# A minibinder for a Flavobacterium YbaB/EbfC protein

The target, a YbaB/EbfC family nucleoid-associated protein from Flavobacterium sp.: MFGDLMGMMGKLQETQQKIEETKQRLTTVYIDEKSSDGLLEVTCTANRTIRFLTIDEALLQDKEMLEDYLITVINKAIERAGQIQEAELAAVAKEGLPNIPGMNLFR

The starting binder, a 75-residue miniprotein: SQEARDILGVFDFLVPFLGEFGRQAEKVYRRGKAAGLSDEEIMAKLDELHAVSMKQLPKEMAEIARAILRRRAAQ

Structure prediction before any mutation:
């Protein structure tokens, strides 16, 4: 009886450690996004850190165009990175969820 | 995705819930030893705490499940 909640605590603590380990691994998972014409490329990690920008010289001629390109492509890269991070962390968390009434929602 | 966020939400509820149970259990043990209670008396208090916590956990899970189902239905 007392051990049911203590066992759940142990499993959740183990799973929290796995989540932290996964967050560290995601810093090495790269996502590349480009503008539709290929003039701007952004590379970020799945942990939402921008690592590289590649800007075609043509964009350097028009400040407002460059700004619009940056906003669009960077936001797209960050959104994809977030989707990957959520999926990876949720998979780890799902395996660590204890058997409780209502847990069948994700099976 | 929605499913991923829902899974993480359930996990985010469970961690603090079970953490508080652990803190309360430590307090019961510590106070019992300081008050000179026997091991049997301390275990009885811990069993009471466990019983209360086990009644509350399914209720909290049901509320989370209802919130998930309402959100799914609104889409």
């Amino acid at each position: 009886m007392f051990g049911d909640l203590m066992g759940m605590m142990g499993k959740l603590q183990e799973t929290q450690q796995k989540i932290e380990e996964t967050k560290q691994r995601l810093t090495t998972v790269y996502i590349d996004e480009k503008s539709s014409d290929g003039l701007l490329e952004v590379t970020c990690t799945a942990n939402r850190t921008i690592r590289f920008l590649t800007i075609d010289e043509a964009l350097l001629q028009d400040k407002e165009m460059l700004e619009d390109y940056l906003i669009t492509v960077i936001n797209k890269a960050i959104e994809r990175a977030g989707q990957i991070q959520e999926a990876e962390l949720a998979a780890v968390a799902k395996e660590g969820l204890p058997n409780i009434p209502g847990m069948n929602l994700f099976r | 995705s929605q499913e991923a966020r829902d899974i993480l939400g359930v996990f985010d509820f469970l961690v603090p819930f079970l953490g508080e149970f652990g803190r309360q259990a430590e307090k019961v043990y510590r106070r019992g030893k300081a008050a000179g209670l026997s091991d049997e008396e301390i275990m009885a208090k811990l069993d009471e705490l466990h019983a209360v916590s086990m009644k509350q956990l399914p209720k909290e899970m049901a509320e989370i499940a209802r919130a998930i189902l309402r959100r799914r239905a609104a889409q």

The site is largely hydrophobic, spanning the target's N-terminal helix, its helix from Glu86 to Lys94, and the tail beyond. The binder meets it with two helices. All structures and outcomes here are computed, and none has been confirmed by experiment. Each trial edits the parent sequence, meaning the best design so far.

## The binder's two helices

Q: Binder Ser53 grazes target Leu5, and binder Leu57 rests on target Ile100. If we introduce S53M and L57M, should we expect improvement?

A: No, expect no meaningful change, so the parent sequence stays. Neither methionine finds a steady contact. The pose shifts, losing contacts with target Phe106 while binder Arg72 gains hydrogen bonds to the backbone of target Lys94 and Leu97. These changes may offset each other.

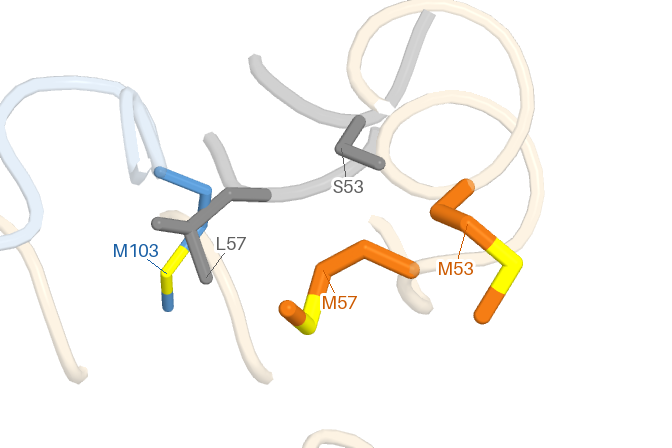
L57M and S53M near target Met103, with the old binder laid onto the new pose, old side chains gray, new ones orange and target residues blue. Throughout, dashed lines are the polar contacts of just the one model drawn; only those that persist from model to model count as bonds in the text.

Q: Binder Leu8 lies against target Leu89 and Ala90, and binder Leu46 against target Phe2. Do L8Y and L46W weaken or strengthen predicted binding?

A: They weaken it greatly and are dropped. The model cannot place this binder reliably. Large rings may crowd spaces that suit leucine, though either edit could be responsible.

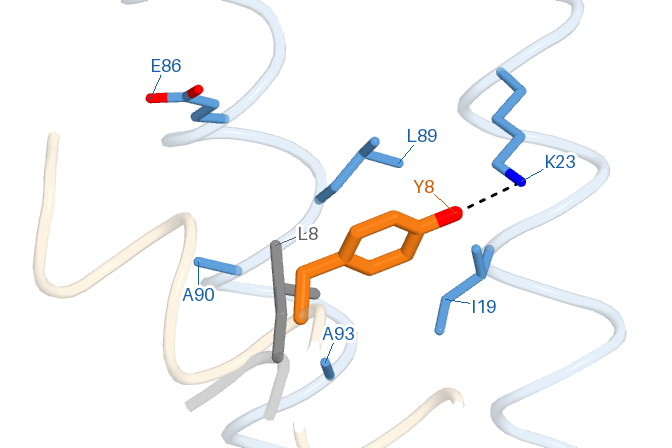
L8Y beside target Ile19, Glu86, Leu89 and Ala90.

Q: Binder Ile7 nestles among target Ala90, Ala93, Lys94 and Phe106, while binder Leu57 meets target Ile100. May I ask whether I7L with L57I is bad news for predicted binding?

A: Yes, very bad news, and the pair is discarded. No trustworthy pose emerges. Both edits preserve size and hydrophobicity, which suggests that side-chain branching matters at one or both positions.

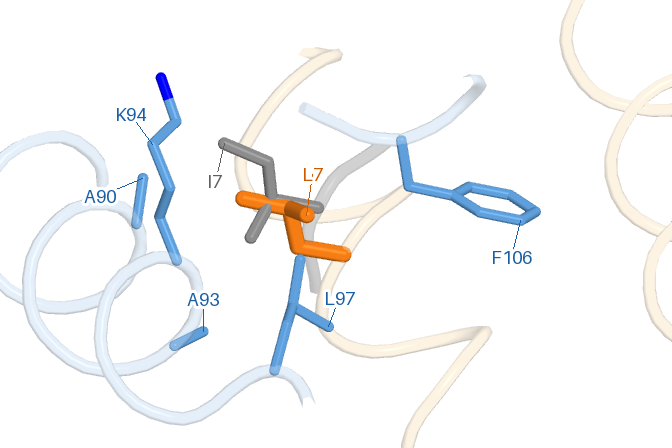
I7L among target Ala90, Ala93, Lys94 and Phe106.

Q: Binder Phe11 touches target Leu12, Thr15, Gln16, Ile19, Ala93 and Leu97. If we introduce F11E, plus I7L and L57Y at the positions just described, should we expect improvement?

A: No, expect a steep decline, leaving the parent sequence in place. The pose is uncertain. Burying glutamate's charge in a mostly nonpolar pocket is probably costly, but I7L also featured in the previous decline.

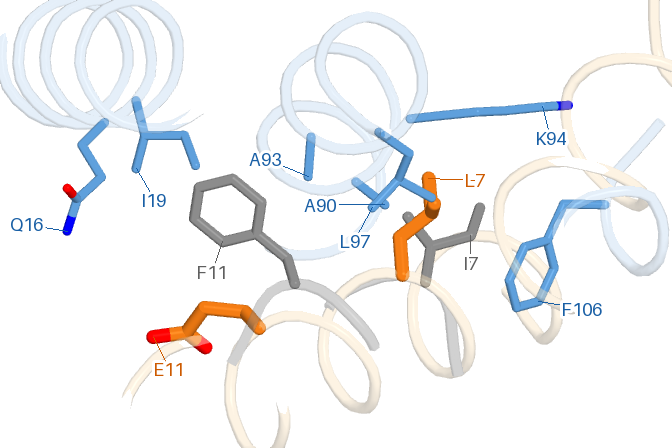
F11E and I7L near target Gln16, Ile19, Ala93 and Phe106, with the variant laid onto the earlier design's pose.

## The target's N-terminal helix and opposite tail

Q: The backbone of binder Ser1 hydrogen-bonds to target Glu86, and binder Phe21 covers target Phe2, Leu5 and Met6. Do S1A and F21N weaken or strengthen predicted binding?

A: They weaken it and are set aside. No dependable pose results. Alanine can make the same backbone bond, so the likelier cause is a small polar asparagine facing a greasy patch.

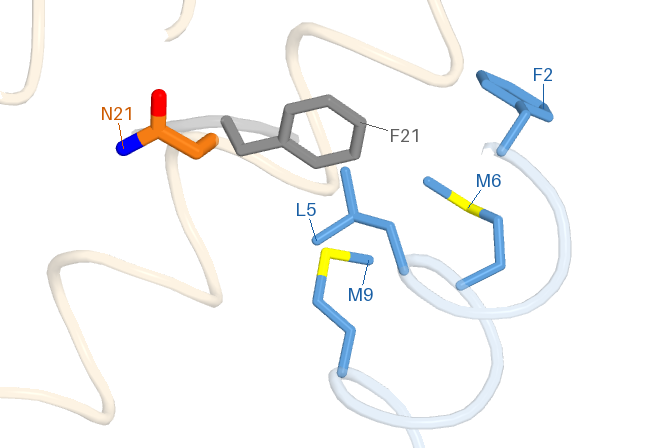
F21N facing target Phe2, Leu5, Met6 and Met9.

Q: Binder Val10 touches target Leu97 and Phe106. Is V10I, together with F21N at that same greasy patch, bad news for predicted binding?

A: Yes, it is bad news, and neither edit is kept. Again the pose is unresolved. Two declines sharing F21N point toward the lost ring, although that edit is never tested alone.

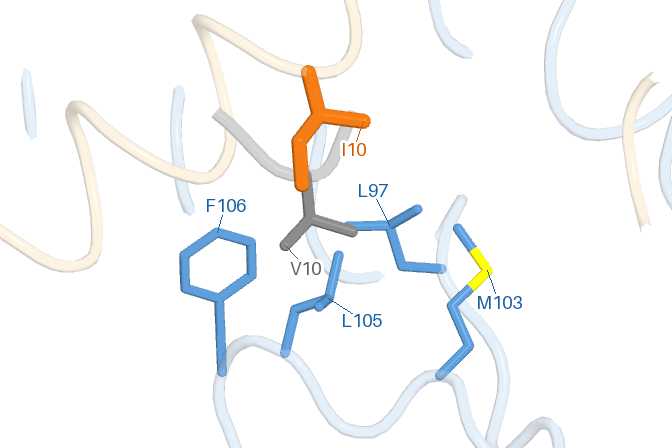
V10I near target Leu97, Met103, Leu105 and Phe106.

Q: Binder Asp47 only brushes target Phe2, and binder Pro58 has no lasting contact. If we introduce D47N and P58D, should we expect improvement?

A: Yes, a large improvement is expected, and this becomes the parent sequence. Binder Asn47 still brushes target Phe2, Asp58 just reaches target Pro101, and binder His50 gains hydrogen bonds to the backbone of target Phe2 and Leu5. Such light contacts by the edited residues hardly explain the gain. Removing a helical proline or a charge near the target may help seat the second helix.

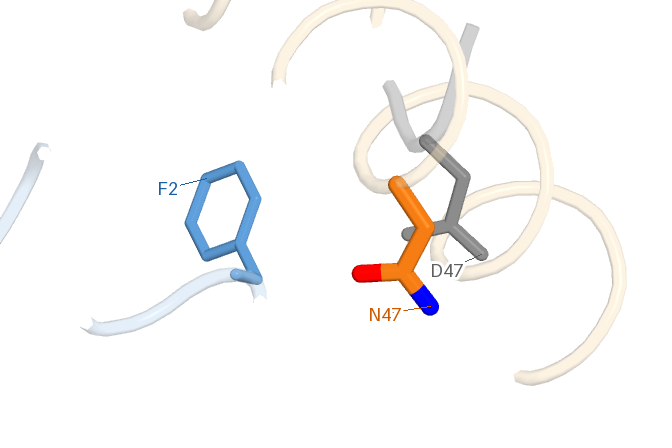
D47N beside target Phe2.

Q: Binder Leu18 now contacts target Met8 and Met9, and binder Met54 contacts target Leu5 and Met8. Do L18I and M54R weaken or strengthen predicted binding?

A: They strengthen it, and both carry forward. Binder Ile18 adds target Leu12, while Arg54 forms a salt bridge with target Asp4. Binder His50 trades its recent backbone bonds for a hydrogen bond to that aspartate. Pairing an acid beside the hydrophobic patch plausibly helps, though the edits' effects are not separated.

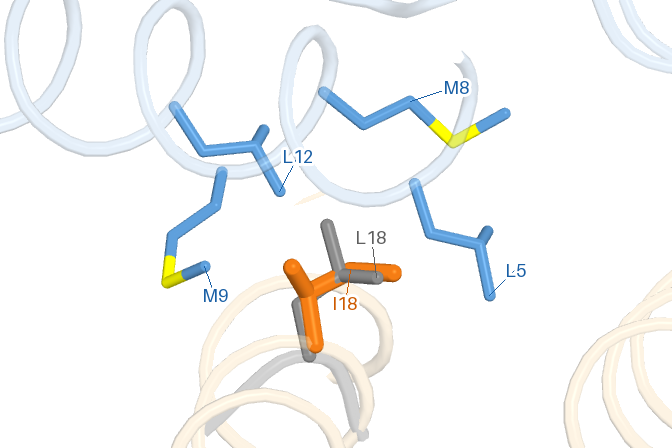
L18I against target Leu5, Met8, Met9 and Leu12.

## Along the binder's first helix

Q: Binder Ile7 still sits among target Ala90, Ala93, Lys94 and Phe106, while binder Ala25 now has no steady partner. Would I7N with A25L be bad news for predicted binding?

A: Yes, very bad news, so the parent sequence stands. Binder Leu25 reaches target Phe2, but Asn7 leaves the isoleucine's pocket and touches target Leu97. Together with the I7L trials, this suggests the pocket prefers both isoleucine's shape and its hydrophobicity.

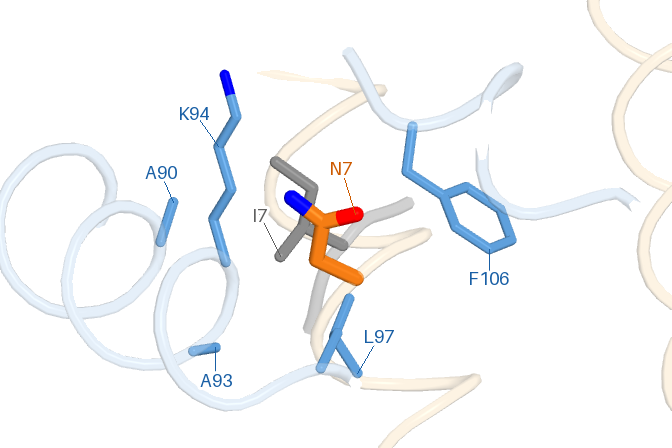
I7N near target Ala90, Ala93, Lys94, Leu97 and Phe106.

Q: Binder Pro16 and Ala35 make no regular target contact, and binder Ile18 touches target Met8, Met9 and Leu12. If we introduce P16E, I18L and A35L, should we expect improvement?

A: Yes, improvement is expected, giving a new parent sequence. The restored Leu18 meets target Leu5, Met8 and Met9, while binder Glu16 and Leu35 stay off the interface. Replacing proline may steady the first helix, but no edit can be singled out. Evidently isoleucine is not required at position 18.

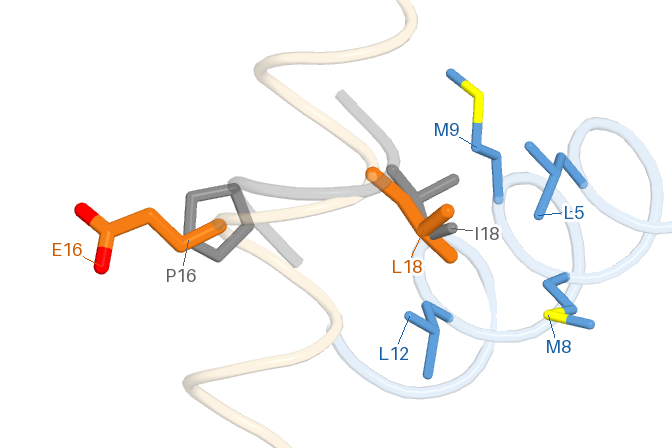
I18L and P16E near target Leu5, Met8, Met9 and Leu12.

Q: Binder Arg5 leans on target Glu86 and forms a salt bridge with it, while binder Asp6 touches target Phe106. Do R5F and D6G weaken or strengthen predicted binding?

A: They weaken it sharply and are dropped. Both new residues merely skim target Phe106, and the salt bridge disappears. Glycine may loosen the helix just before binder Ile7, so the lost bridge need not be the cause.

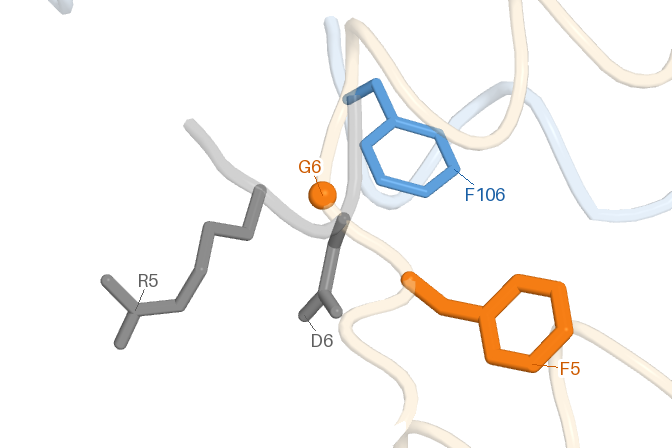
R5F and D6G near target Phe106, with the old binder laid onto the new pose.

## The aromatic contacts and their surroundings

Q: Binder Arg5 pairs with target Glu86, binder Phe11 fills its pocket, and binder Phe21 covers target Leu5 and Met9. Are R5K, F11M and F21L bad news for predicted binding?

A: Yes, very bad news, and none is retained. Binder Lys5 touches target Glu86 without a salt bridge, Met11 loses target Gln16, Ile19 and Leu97, and Leu21 scarcely reaches target Leu5. Hydrophobicity alone seems a poor substitute for broad rings.

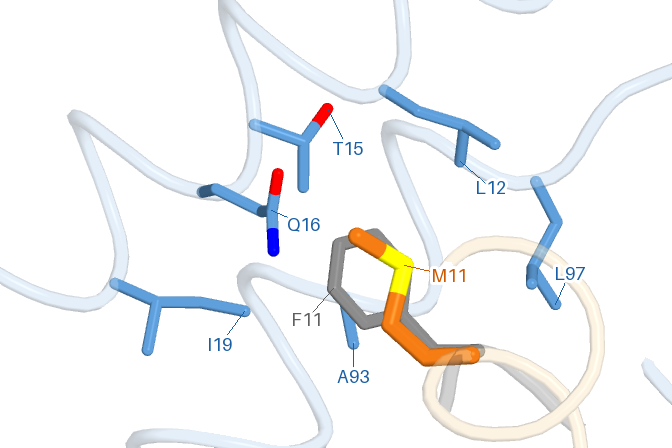
F11M among target Leu12, Thr15, Gln16, Ile19, Ala93 and Leu97.

Q: Binder Phe11 spans both target helices, and binder Asn47 lightly touches target Met1 and Phe2. If we introduce F11V and N47S, should we expect improvement?

A: No, expect a decline, so the parent sequence remains. Binder Ser47 settles against target Met1, but Val11 keeps only target Ala93. Valine is probably too short to bridge the helices.

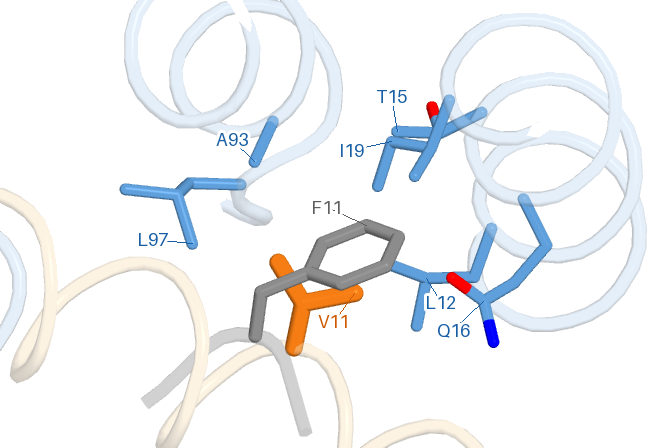
F11V near target Leu12, Gln16, Ile19 and Ala93.

Q: Binder Phe21 covers target Leu5 and Met9, binder Arg54 pairs with target Asp4, and binder Ala65 touches target Gly102. Do F21W, R54H and A65L weaken or strengthen predicted binding?

A: Neither; it holds steady, and the edits are not adopted. Binder Trp21 contacts target Leu5 and Met6, His54 gives up the salt bridge for target Leu5, and Leu65 adds target Leu105. Another aromatic seems acceptable at position 21, and the added packing may offset the lost bridge.

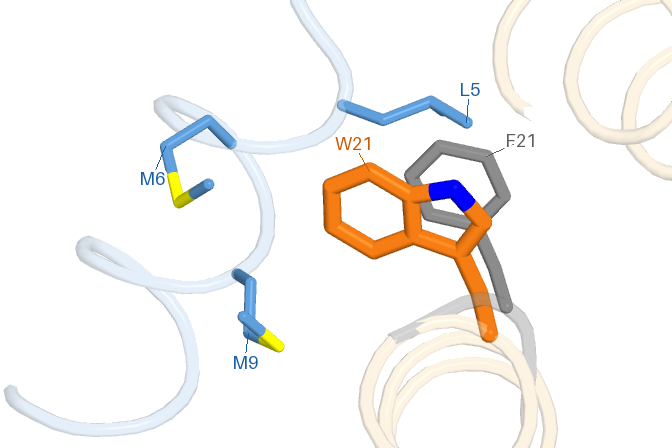
F21W against target Leu5, Met6 and Met9.

Q: With binder Arg5 on target Glu86 and binder Phe11 in its pocket, might I ask whether R5L and F11W are bad news for predicted binding?

A: No, neither good nor bad, and the parent sequence is kept. Binder Trp11 retains most pocket contacts, swaps target Leu97 for Gly96, and hydrogen-bonds to target Gln16. Binder Leu5 touches target Glu86 without a salt bridge. A large ring appears to suit the pocket, and the bridge looks dispensable here.

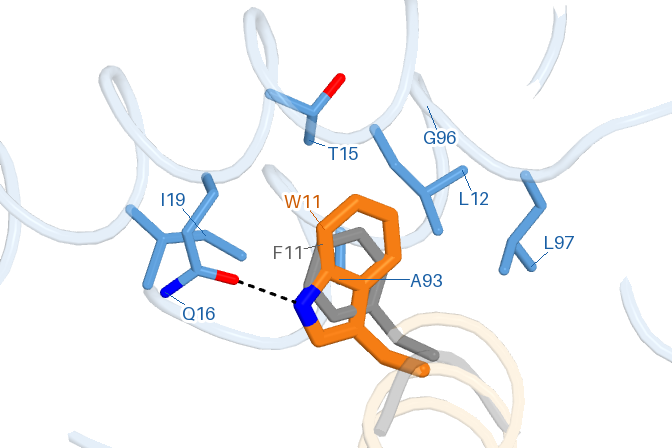
F11W among target Leu12, Thr15, Gln16, Ile19, Ala93 and Gly96.

## The target's first residues

Q: Binder Asn47 skims target Met1 and Phe2. Binder His50 lies against target Met1, Phe2 and Leu5, hydrogen-bonding to Asp4 and the Met1 backbone. If we introduce N47D and H50E, should we expect improvement?

A: No, expect no meaningful change, so neither is adopted. Binder Asp47 hydrogen-bonds to the backbone of target Phe2, and Glu50 to that of target Phe2, Asp4 and Leu5. Acids suit the exposed amides at a helix's start, but repulsion from target Asp4 may cancel the benefit. This tolerance of Asp47 hints that P58D drove the earlier large gain.

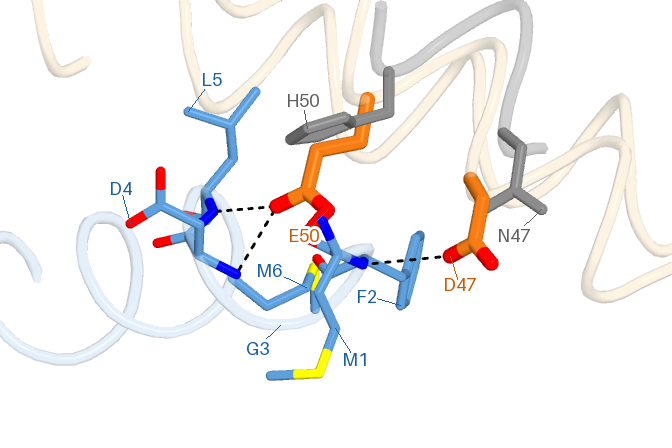
H50E and N47D beside target Met1, Phe2, Asp4 and Leu5.

## The whole interface

The best design carries P16E, A35L, D47N, M54R and P58D. Its predicted binding is far better than the starting binder's, and its interface is modelled with confidence.

Its sequence: SQEARDILGVFDFLVEFLGEFGRQAEKVYRRGKALGLSDEEIMAKLNELHAVSRKQLDKEMAEIARAILRRRAAQ

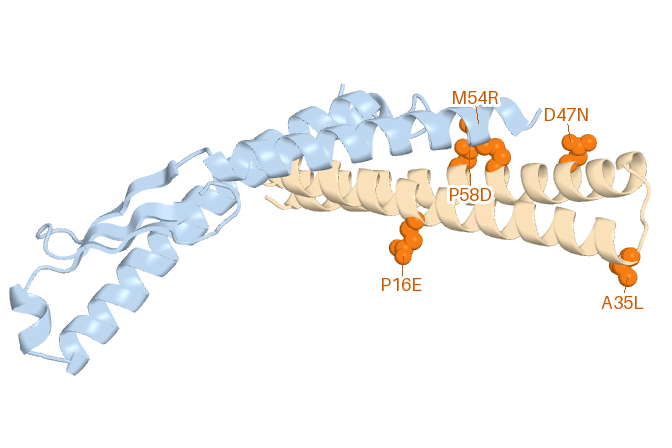
The final complex, with the target pale blue, the binder pale orange and side chains differing from the start as orange spheres.

Q: What does this target want from a binder?

A: The predictions favor a hydrophobic first helix, with isoleucine at binder position 7 against target Ala90, Ala93 and Phe106. They favor large aromatics at 11, between the target's helices, and at 21, over target Leu5. Leucine serves at 8, 18 and 46. Near target Asp4, histidine at 50 and arginine at 54 fit well but appear replaceable. Both helices seem to do better without the prolines at 16 and 58.

Because edits come in groups, each preference is an inference. On that basis, the predictions favor avoiding smaller or polar residues at 11 and 21, leucine or asparagine at 7, bulky rings at 8 and 46 together, and phenylalanine at 5 paired with glycine at 6.